The target is tryptophanase from Mycobacterium, possibly a single domain of it.

Target sequence: MIDPPFISDADMAWSLIDAIKPCLTDYERTVAFVELGCGDGYLVIQRILTALVSTPSALPMAILAKLSRWLNGYAGSPEEPQLRMMLALICLRRCEARSRND

Starting nanobody, numbered sequentially along its chain: EVQLVESGGGLVQPGGSLRLSCAASGRTDGIDLRAWYRQAPGKGRELVAGIGGGSLTQYADSVKGRFTISRDNAKNTLYLQMNSLRPEDTAVYYCVAVEMDYDSVTKELLDFTAYWGQGTLVTVSS

A model of the two together, with the target as the first chain:
Amino acid sequence: MIDPPFISDADMAWSLIDAIKPCLTDYERTVAFVELGCGDGYLVIQRILTALVSTPSALPMAILAKLSRWLNGYAGSPEEPQLRMMLALICLRRCEARSRND
Amino acid sequence: EVQLVESGGGLVQPGGSLRLSCAASGRTDGIDLRAWYRQAPGKGRELVAGIGGGSLTQYADSVKGRFTISRDNAKNTLYLQMNSLRPEDTAVYYCVAVEMDYDSVTKELLDFTAYWGQGTLVTVSS
Repeated sequence: MIDPPFISDADMAWSLIDAIKPCLTDYERTVAFVELGCGDGYLVIQRILTALVSTPSALPMAILAKLSRWLNGYAGSPEEPQLRMMLALICLRRCEARSRND
Repeated sequence: EVQLVESGGGLVQPGGSLRLSCAASGRTDGIDLRAWYRQAPGKGRELVAGIGGGSLTQYADSVKGRFTISRDNAKNTLYLQMNSLRPEDTAVYYCVAVEMDYDSVTKELLDFTAYWGQGTLVTVSS
């Protein structure tokens, strides 16, 4: 297997923040920036994914693809099954959000 | 490639219970997620419950503690046990299955396919 570059927690977190920034409050953005500065990028990712599962928001396919690559860095970890489930649920929200806007 | 058929809907009084079933057929070995969605009149579809790998579950806040998602892999059937039903639970309930298409080398998500059932109506009314 080729060793593709890992997507760091921080890189993934920034990509998610950029994708949803119109939906974030000033407080939420501040908390995310502090968490990233402390090296807690995973916590930022987990918070955003949890919110996306429960809201009618859509992520671009490019962000979903990046998420899946980021998840490959968690292969075999105890977190991986839940993260995969959240990815699939977020993909379904994308279909629902797109259907509603069309 | 995957066909889903719901059953078990009907008319029930507030506080009552129903059990929905969703039989799957076709090529089901590639399914990553199964879920129940619902659509009330004049509203968009919303997630009710999902079940994924390792039998991990996720519930909408509005149904936590009242609804239970489960599956029987031998029968290829998904269930939703709905207890303590309320008038606001009135909706058409759909089952859905998700197949994720990953690149075999990079393991990057290339696409996904959602298979939807026809829906079963649940009416909660006195």

Every structure and binding outcome here is a prediction, and none has been measured.

Q: Is it true that changing the binder's lysine 107 to valine, leucine 110 to phenylalanine and phenylalanine 112 to glycine leaves binding unaffected?

A: Yes, predicted binding is essentially unaffected. In CDR3, Gly112 gives up the ring's contacts with target Met61, Cys91 and Cys95, while Phe110 reaches Cys91. Val107 trades a backbone hydrogen bond to target Asn72 for contacts with Met61, Leu64 and Ala65, and the binder shifts position. Gains may offset losses, and the starting design remains the baseline.

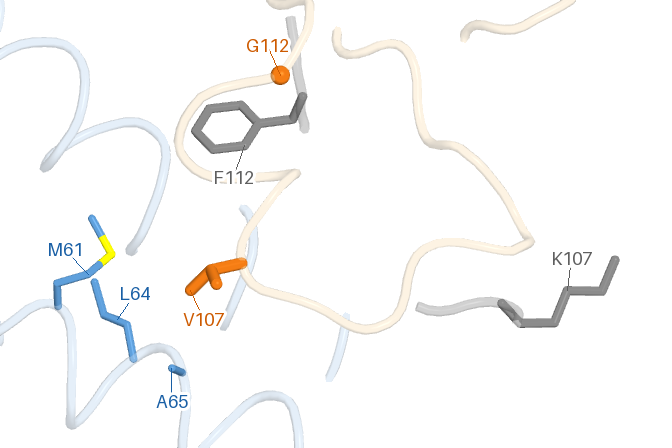
Lysine 107 to valine and phenylalanine 112 to glycine near target Met61, Leu64 and Ala65, with the old binder overlaid on the new pose (old side chains gray, new orange, target blue). Only one of the repeated predictions is pictured each time, with dashes for its possible hydrogen bonds; only those that persist from model to model count as bonds in the text.

Q: Is the threonine 57 to tryptophan variant likely to gain or lose affinity?

A: Likely neither; predicted affinity holds. Both side chains at this CDR2 position only graze target Met85, so the large ring adds little contact. The baseline stays.

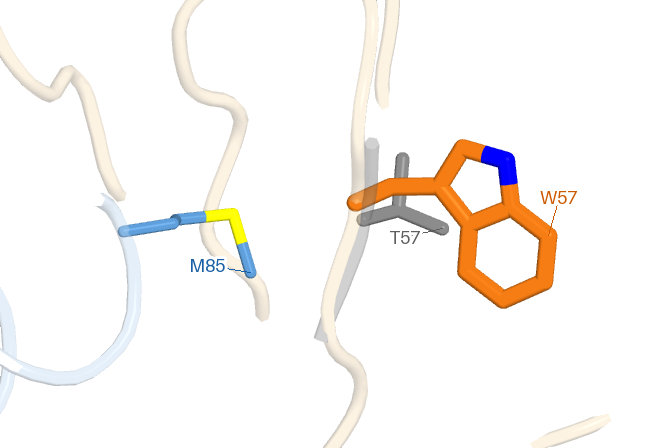
Threonine 57 to tryptophan beside target Met85.

Q: Would changing aspartate 111 to glycine, phenylalanine 112 to proline and threonine 113 to glutamate make the binder a stronger or weaker candidate?

A: Weaker, the prediction suggests. Pro112 still meets target Cys91 and Cys95 but loses Met61, while positions 111 and 113 make little contact before or after. Further back in CDR3, Lys107 loses its hydrogen bond to target Asn72. A flexible glycine beside a rigid proline may reshape the loop, though no single substitution can be blamed. None is kept.

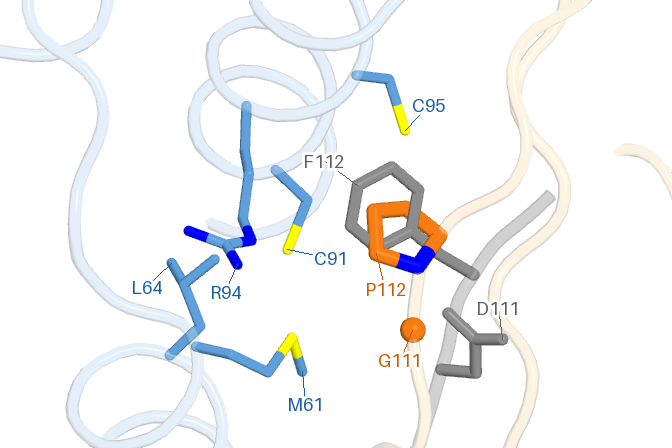
Phenylalanine 112 to proline and aspartate 111 to glycine near target Met61, Cys91 and Cys95.

Q: Is it true that changing the binder's leucine 56 to proline leaves binding unaffected?

A: No, predicted binding rises. Leu56 in CDR2 rests against target Pro81 and Gln82, and proline keeps both contacts while adding Met85. Binder Gln58 also gains Met85, although Leu33 loses it. The compact ring may fit this stretch of helix more closely or steady the loop. This variant becomes the baseline.

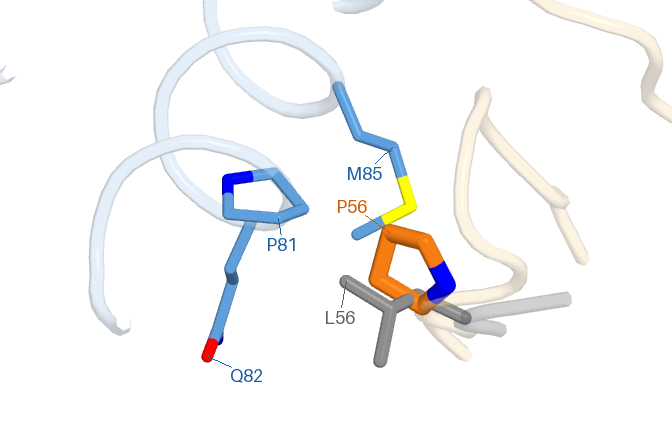
Leucine 56 to proline beside target Pro81, Gln82 and Met85.

Q: Is the phenylalanine 112 to alanine variant likely to gain or lose affinity?

A: Likely neither; modelled affinity holds. In the baseline, the ring touches target Met61, Cys91, Arg94 and Cys95, whereas alanine reaches only Cys91. The contacts do not explain why so much packing can go without a clear cost. The baseline keeps Phe112.

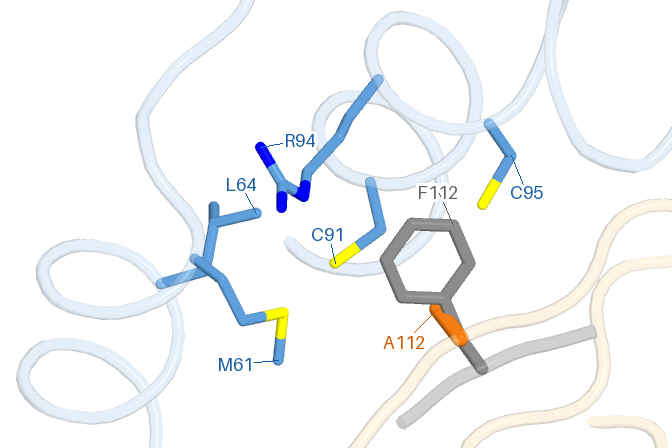
Phenylalanine 112 to alanine near target Met61, Cys91, Arg94 and Cys95.

Q: Would changing leucine 33 to valine, glutamine 58 to histidine and glutamate 108 to aspartate make the binder a stronger or weaker candidate?

A: Neither; it is predicted to be equivalent. Val33 in CDR1 keeps target Ala88 and Leu89 and adds Met85, while His58 keeps target Val53 but loses Met85 and Leu89. Asp108 preserves the salt bridge to target Arg69. Conserving hydrophobicity at 33 and charge at 108 may limit the disturbance. The baseline is unchanged.

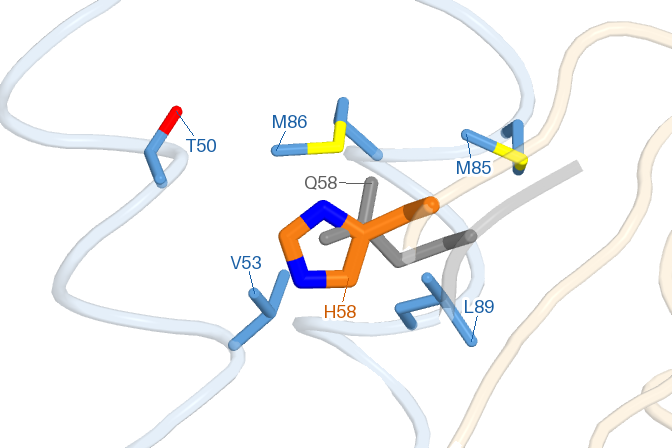
Glutamine 58 to histidine near target Val53, Met85 and Leu89.

Q: Is it true that changing the binder's glycine 53 to aspartate, methionine 100 to leucine and phenylalanine 112 to aspartate leaves binding unaffected?

A: Yes, computed binding is about the same. Asp53 in CDR2, like glycine, only brushes target Pro81. Leu100 in CDR3 covers the same target residues as methionine: Leu87, Ala88 and Cys91. Asp112 keeps target Cys91 and forms a salt bridge with Arg94, possibly making up for lost packing. None of these is carried forward.

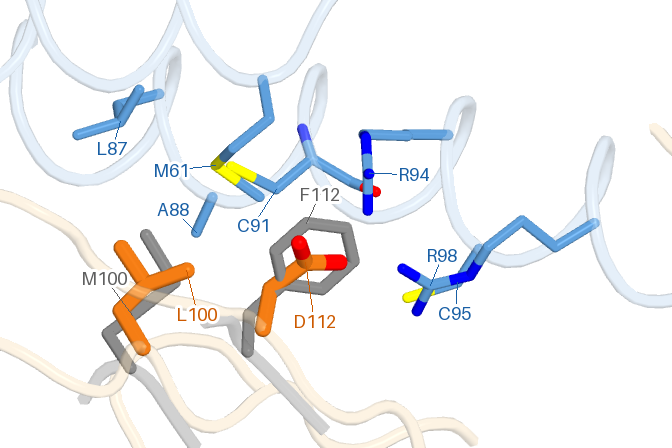
Phenylalanine 112 to aspartate and methionine 100 to leucine near target Leu87, Ala88, Cys91 and Arg94.

Q: Is the alanine 114 to valine variant likely to gain or lose affinity?

A: Likely to gain, by prediction. Ala114 in CDR3 scarcely reaches target Leu92, but valine sits against it, plausibly filling out the hydrophobic cluster that binder Tyr37, Val96 and Val98 form there. Binder Trp116 loses its Leu92 contact, while Tyr37 and Tyr102 gain hydrogen bonds to target Glu96 and Arg84, respectively. Val114 joins Pro56 in the baseline.

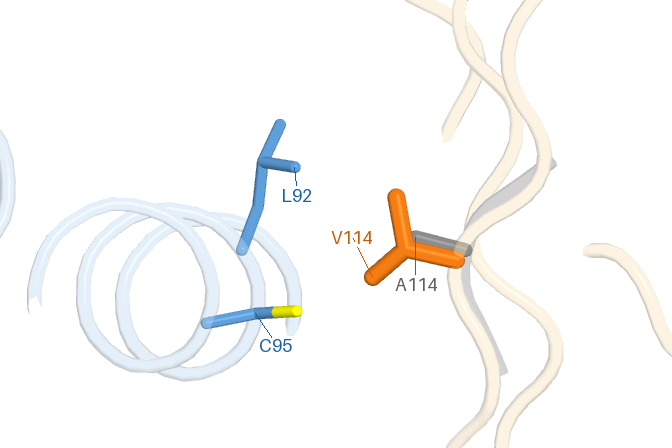
Alanine 114 to valine beside target Leu92 and Cys95.

Q: Would the valine 105 to serine variant be a stronger or weaker candidate?

A: Neither; its predicted binding seems equivalent. Val105 in CDR3 has no consistent target contact, and serine only skims target Ile2, so there is probably little to gain or lose. The baseline stands.

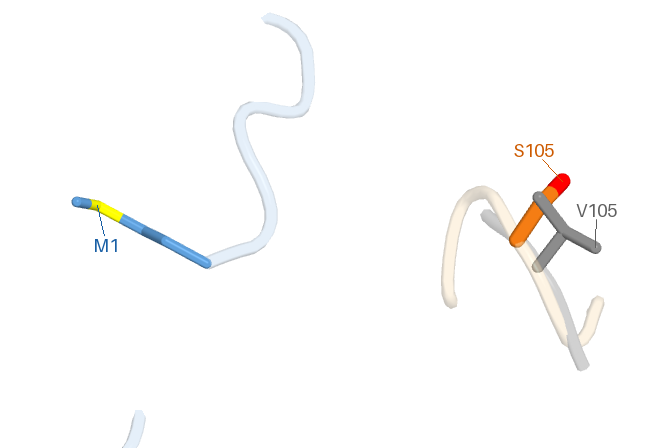
Valine 105 to serine, shown with target Met1.

Q: Is it true that changing the binder's glycine 53 to valine, glutamine 58 to serine and methionine 100 to glutamate leaves binding unaffected?

A: Yes, predicted binding hardly moves. Binder position 53 stays at the fringe, and Ser58 exchanges target Val53 and Leu89 for Met85. Glu100 retains target Ala88 but loses Leu87 and Cys91, and binder Tyr102 loses its hydrogen bond to target Arg84. Why these losses are tolerated is unclear from the contacts. The baseline stays.

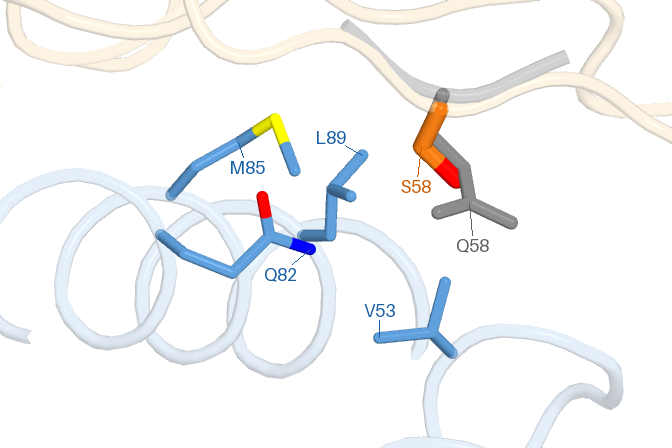
Glutamine 58 to serine near target Val53, Met85 and Leu89.

Q: Is the lysine 107 to leucine variant likely to gain or lose affinity?

A: Likely neither; affinity is expected to hold. This residue bonds to target Asn72 through its backbone, which leucine also does, so the side chain appears to matter little. The baseline keeps lysine.

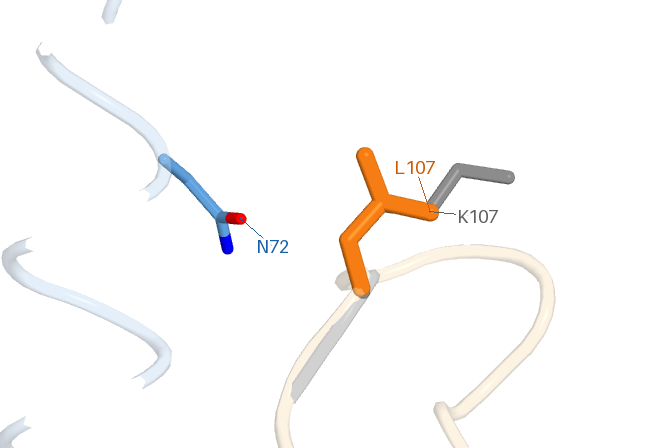
Lysine 107 to leucine beside target Asn72.

Q: Would the glycine 52 to leucine variant be a stronger or weaker candidate?

A: Weaker, as modelled. Gly52 in CDR2 hardly meets target Met85, whereas leucine presses against both Arg84 and Met85. However, binder Pro56 loses target Gln82, binder Gln58 loses target Val53, and the hydrogen bond from binder Tyr102 to target Arg84 disappears. The added bulk may make its own contacts by displacing others. Glycine stays.

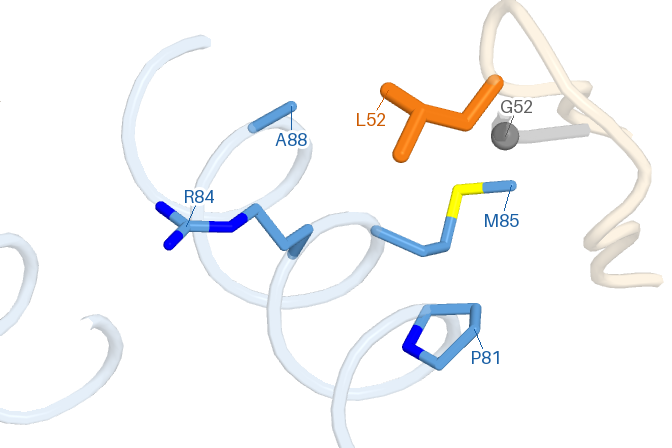
Glycine 52 to leucine near target Pro81, Arg84, Met85 and Ala88.

Q: Is it true that changing the binder's glycine 53 to arginine leaves binding unaffected?

A: Yes, predicted binding is essentially unaffected. Arginine only grazes target Pro81, as aspartate and valine do, suggesting that side chains here have room outside the interface. Elsewhere, hydrogen bonds to target Arg84 and Asn72 are lost, while binder Glu108 regains a salt bridge with target Arg69. The baseline is unchanged.

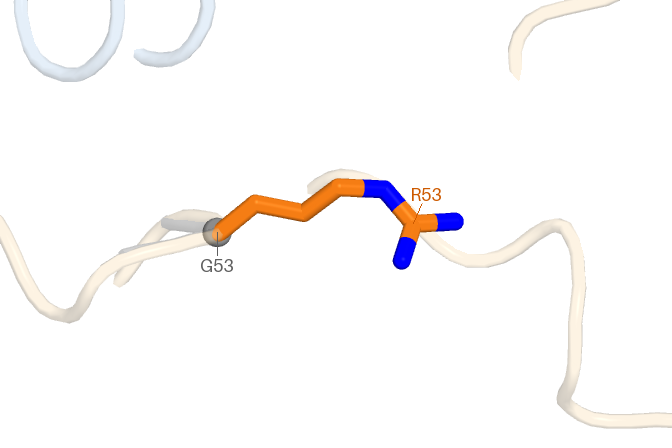
Glycine 53 to arginine, with no target residue near enough to draw.

Q: Is the valine 105 to alanine variant likely to gain or lose affinity?

A: Likely neither; computed affinity holds. Neither residue makes lasting contact with the target, which agrees with the serine result at this position. The baseline keeps valine.

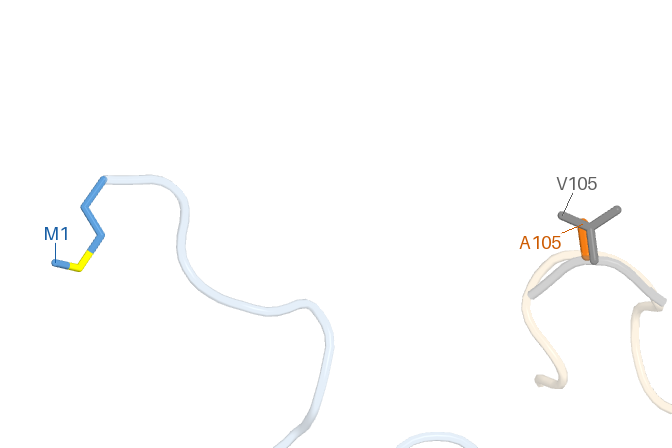
Valine 105 to alanine, shown with target Met1.

Q: Would changing glutamine 58 to tyrosine, aspartate 111 to glycine and phenylalanine 112 to tyrosine make the binder a stronger or weaker candidate?

A: Stronger, the prediction suggests. Tyr58 keeps target Val53 and Leu89 and adds Met85, laying a ring across a hydrophobic patch, although binder Leu47 loses Leu89. Tyr112 keeps target Met61 and Cys91, exchanges Cys95 for Arg94, and hydrogen bonds to both Arg94 and the Cys91 backbone. Phenylalanine lacks the hydroxyl for those bonds. Gly111, like aspartate, only brushes target Met61. Either tyrosine could explain the gain, as could altered loop flexibility, but none of these substitutions is tested alone. All three enter the baseline.

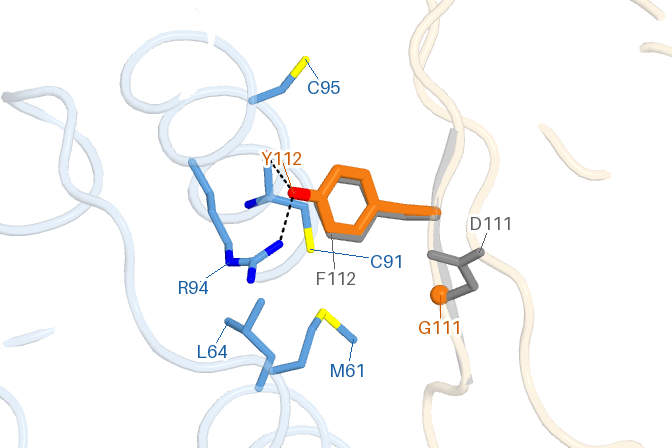
Phenylalanine 112 to tyrosine and aspartate 111 to glycine near target Met61, Cys91 and Arg94.

Q: Is it true that changing the binder's glycine 50 to arginine leaves binding unaffected?

A: No, predicted binding drops sharply. Gly50 in CDR2 makes only glancing contact with target Met85. Arginine reaches target Leu89, but binder Pro56 loses target Pro81 and Gln82, and binder Leu47 loses target Arg93. A long, charged side chain probably fits poorly against this hydrophobic surface and pushes part of CDR2 away. Glycine stays.

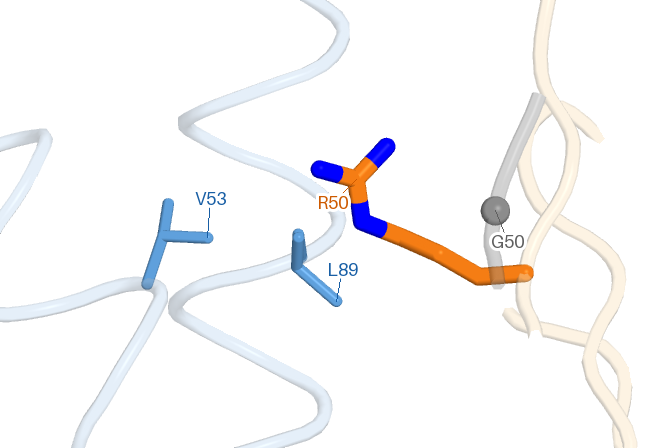
Glycine 50 to arginine near target Val53 and Leu89.

The best design carries leucine 56 to proline, glutamine 58 to tyrosine, aspartate 111 to glycine, phenylalanine 112 to tyrosine and alanine 114 to valine. It is predicted to bind far better than the starting nanobody, and its interface is modelled with confidence.

Final sequence: EVQLVESGGGLVQPGGSLRLSCAASGRTDGIDLRAWYRQAPGKGRELVAGIGGGSPTYYADSVKGRFTISRDNAKNTLYLQMNSLRPEDTAVYYCVAVEMDYDSVTKELLGYTVYWGQGTLVTVSS

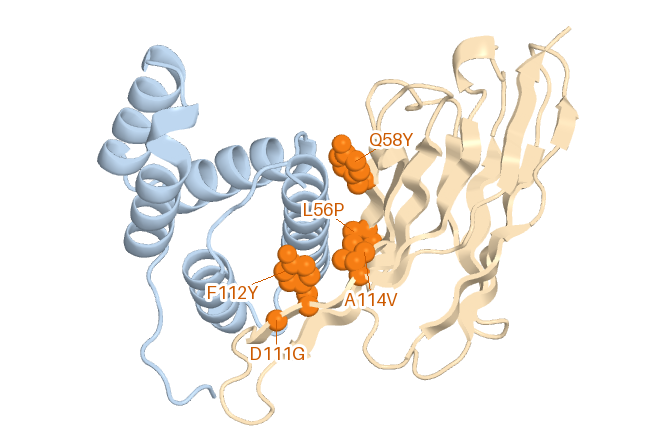
The whole final complex, with the target pale blue, the binder pale orange and side chains that differ from the start as orange spheres.

The predictions favor a binder that covers the target's helical surface from Pro81 to Glu96 with hydrophobic side chains, supported by hydrogen bonds. The clearest preferences, each shown by a single substitution, are proline at binder position 56, against target Pro81, Gln82 and Met85, and valine at 114, against target Leu92. Binder Leu33, Tyr37, Val96, Val98 and Met100 complete that surface, although 33 and 100 accept some change. Tyrosines at 58 and 112 are favored together with Gly111, offering broad packing at 58 and hydrogen bonding at 112.

Binder residues 106, 107 and 109 hold target Asn72 and Ser68 through backbone hydrogen bonds, so loop shape probably matters more there than side chain identity. Binder positions 53, 57 and 105 tolerate the substitutions tried but show no benefit. The predictions disfavor the combination of Gly111, Pro112 and Glu113 in CDR3, and they favor keeping glycine at 50 and 52, where the bulky replacements tried gain local contacts at the expense of their neighbors.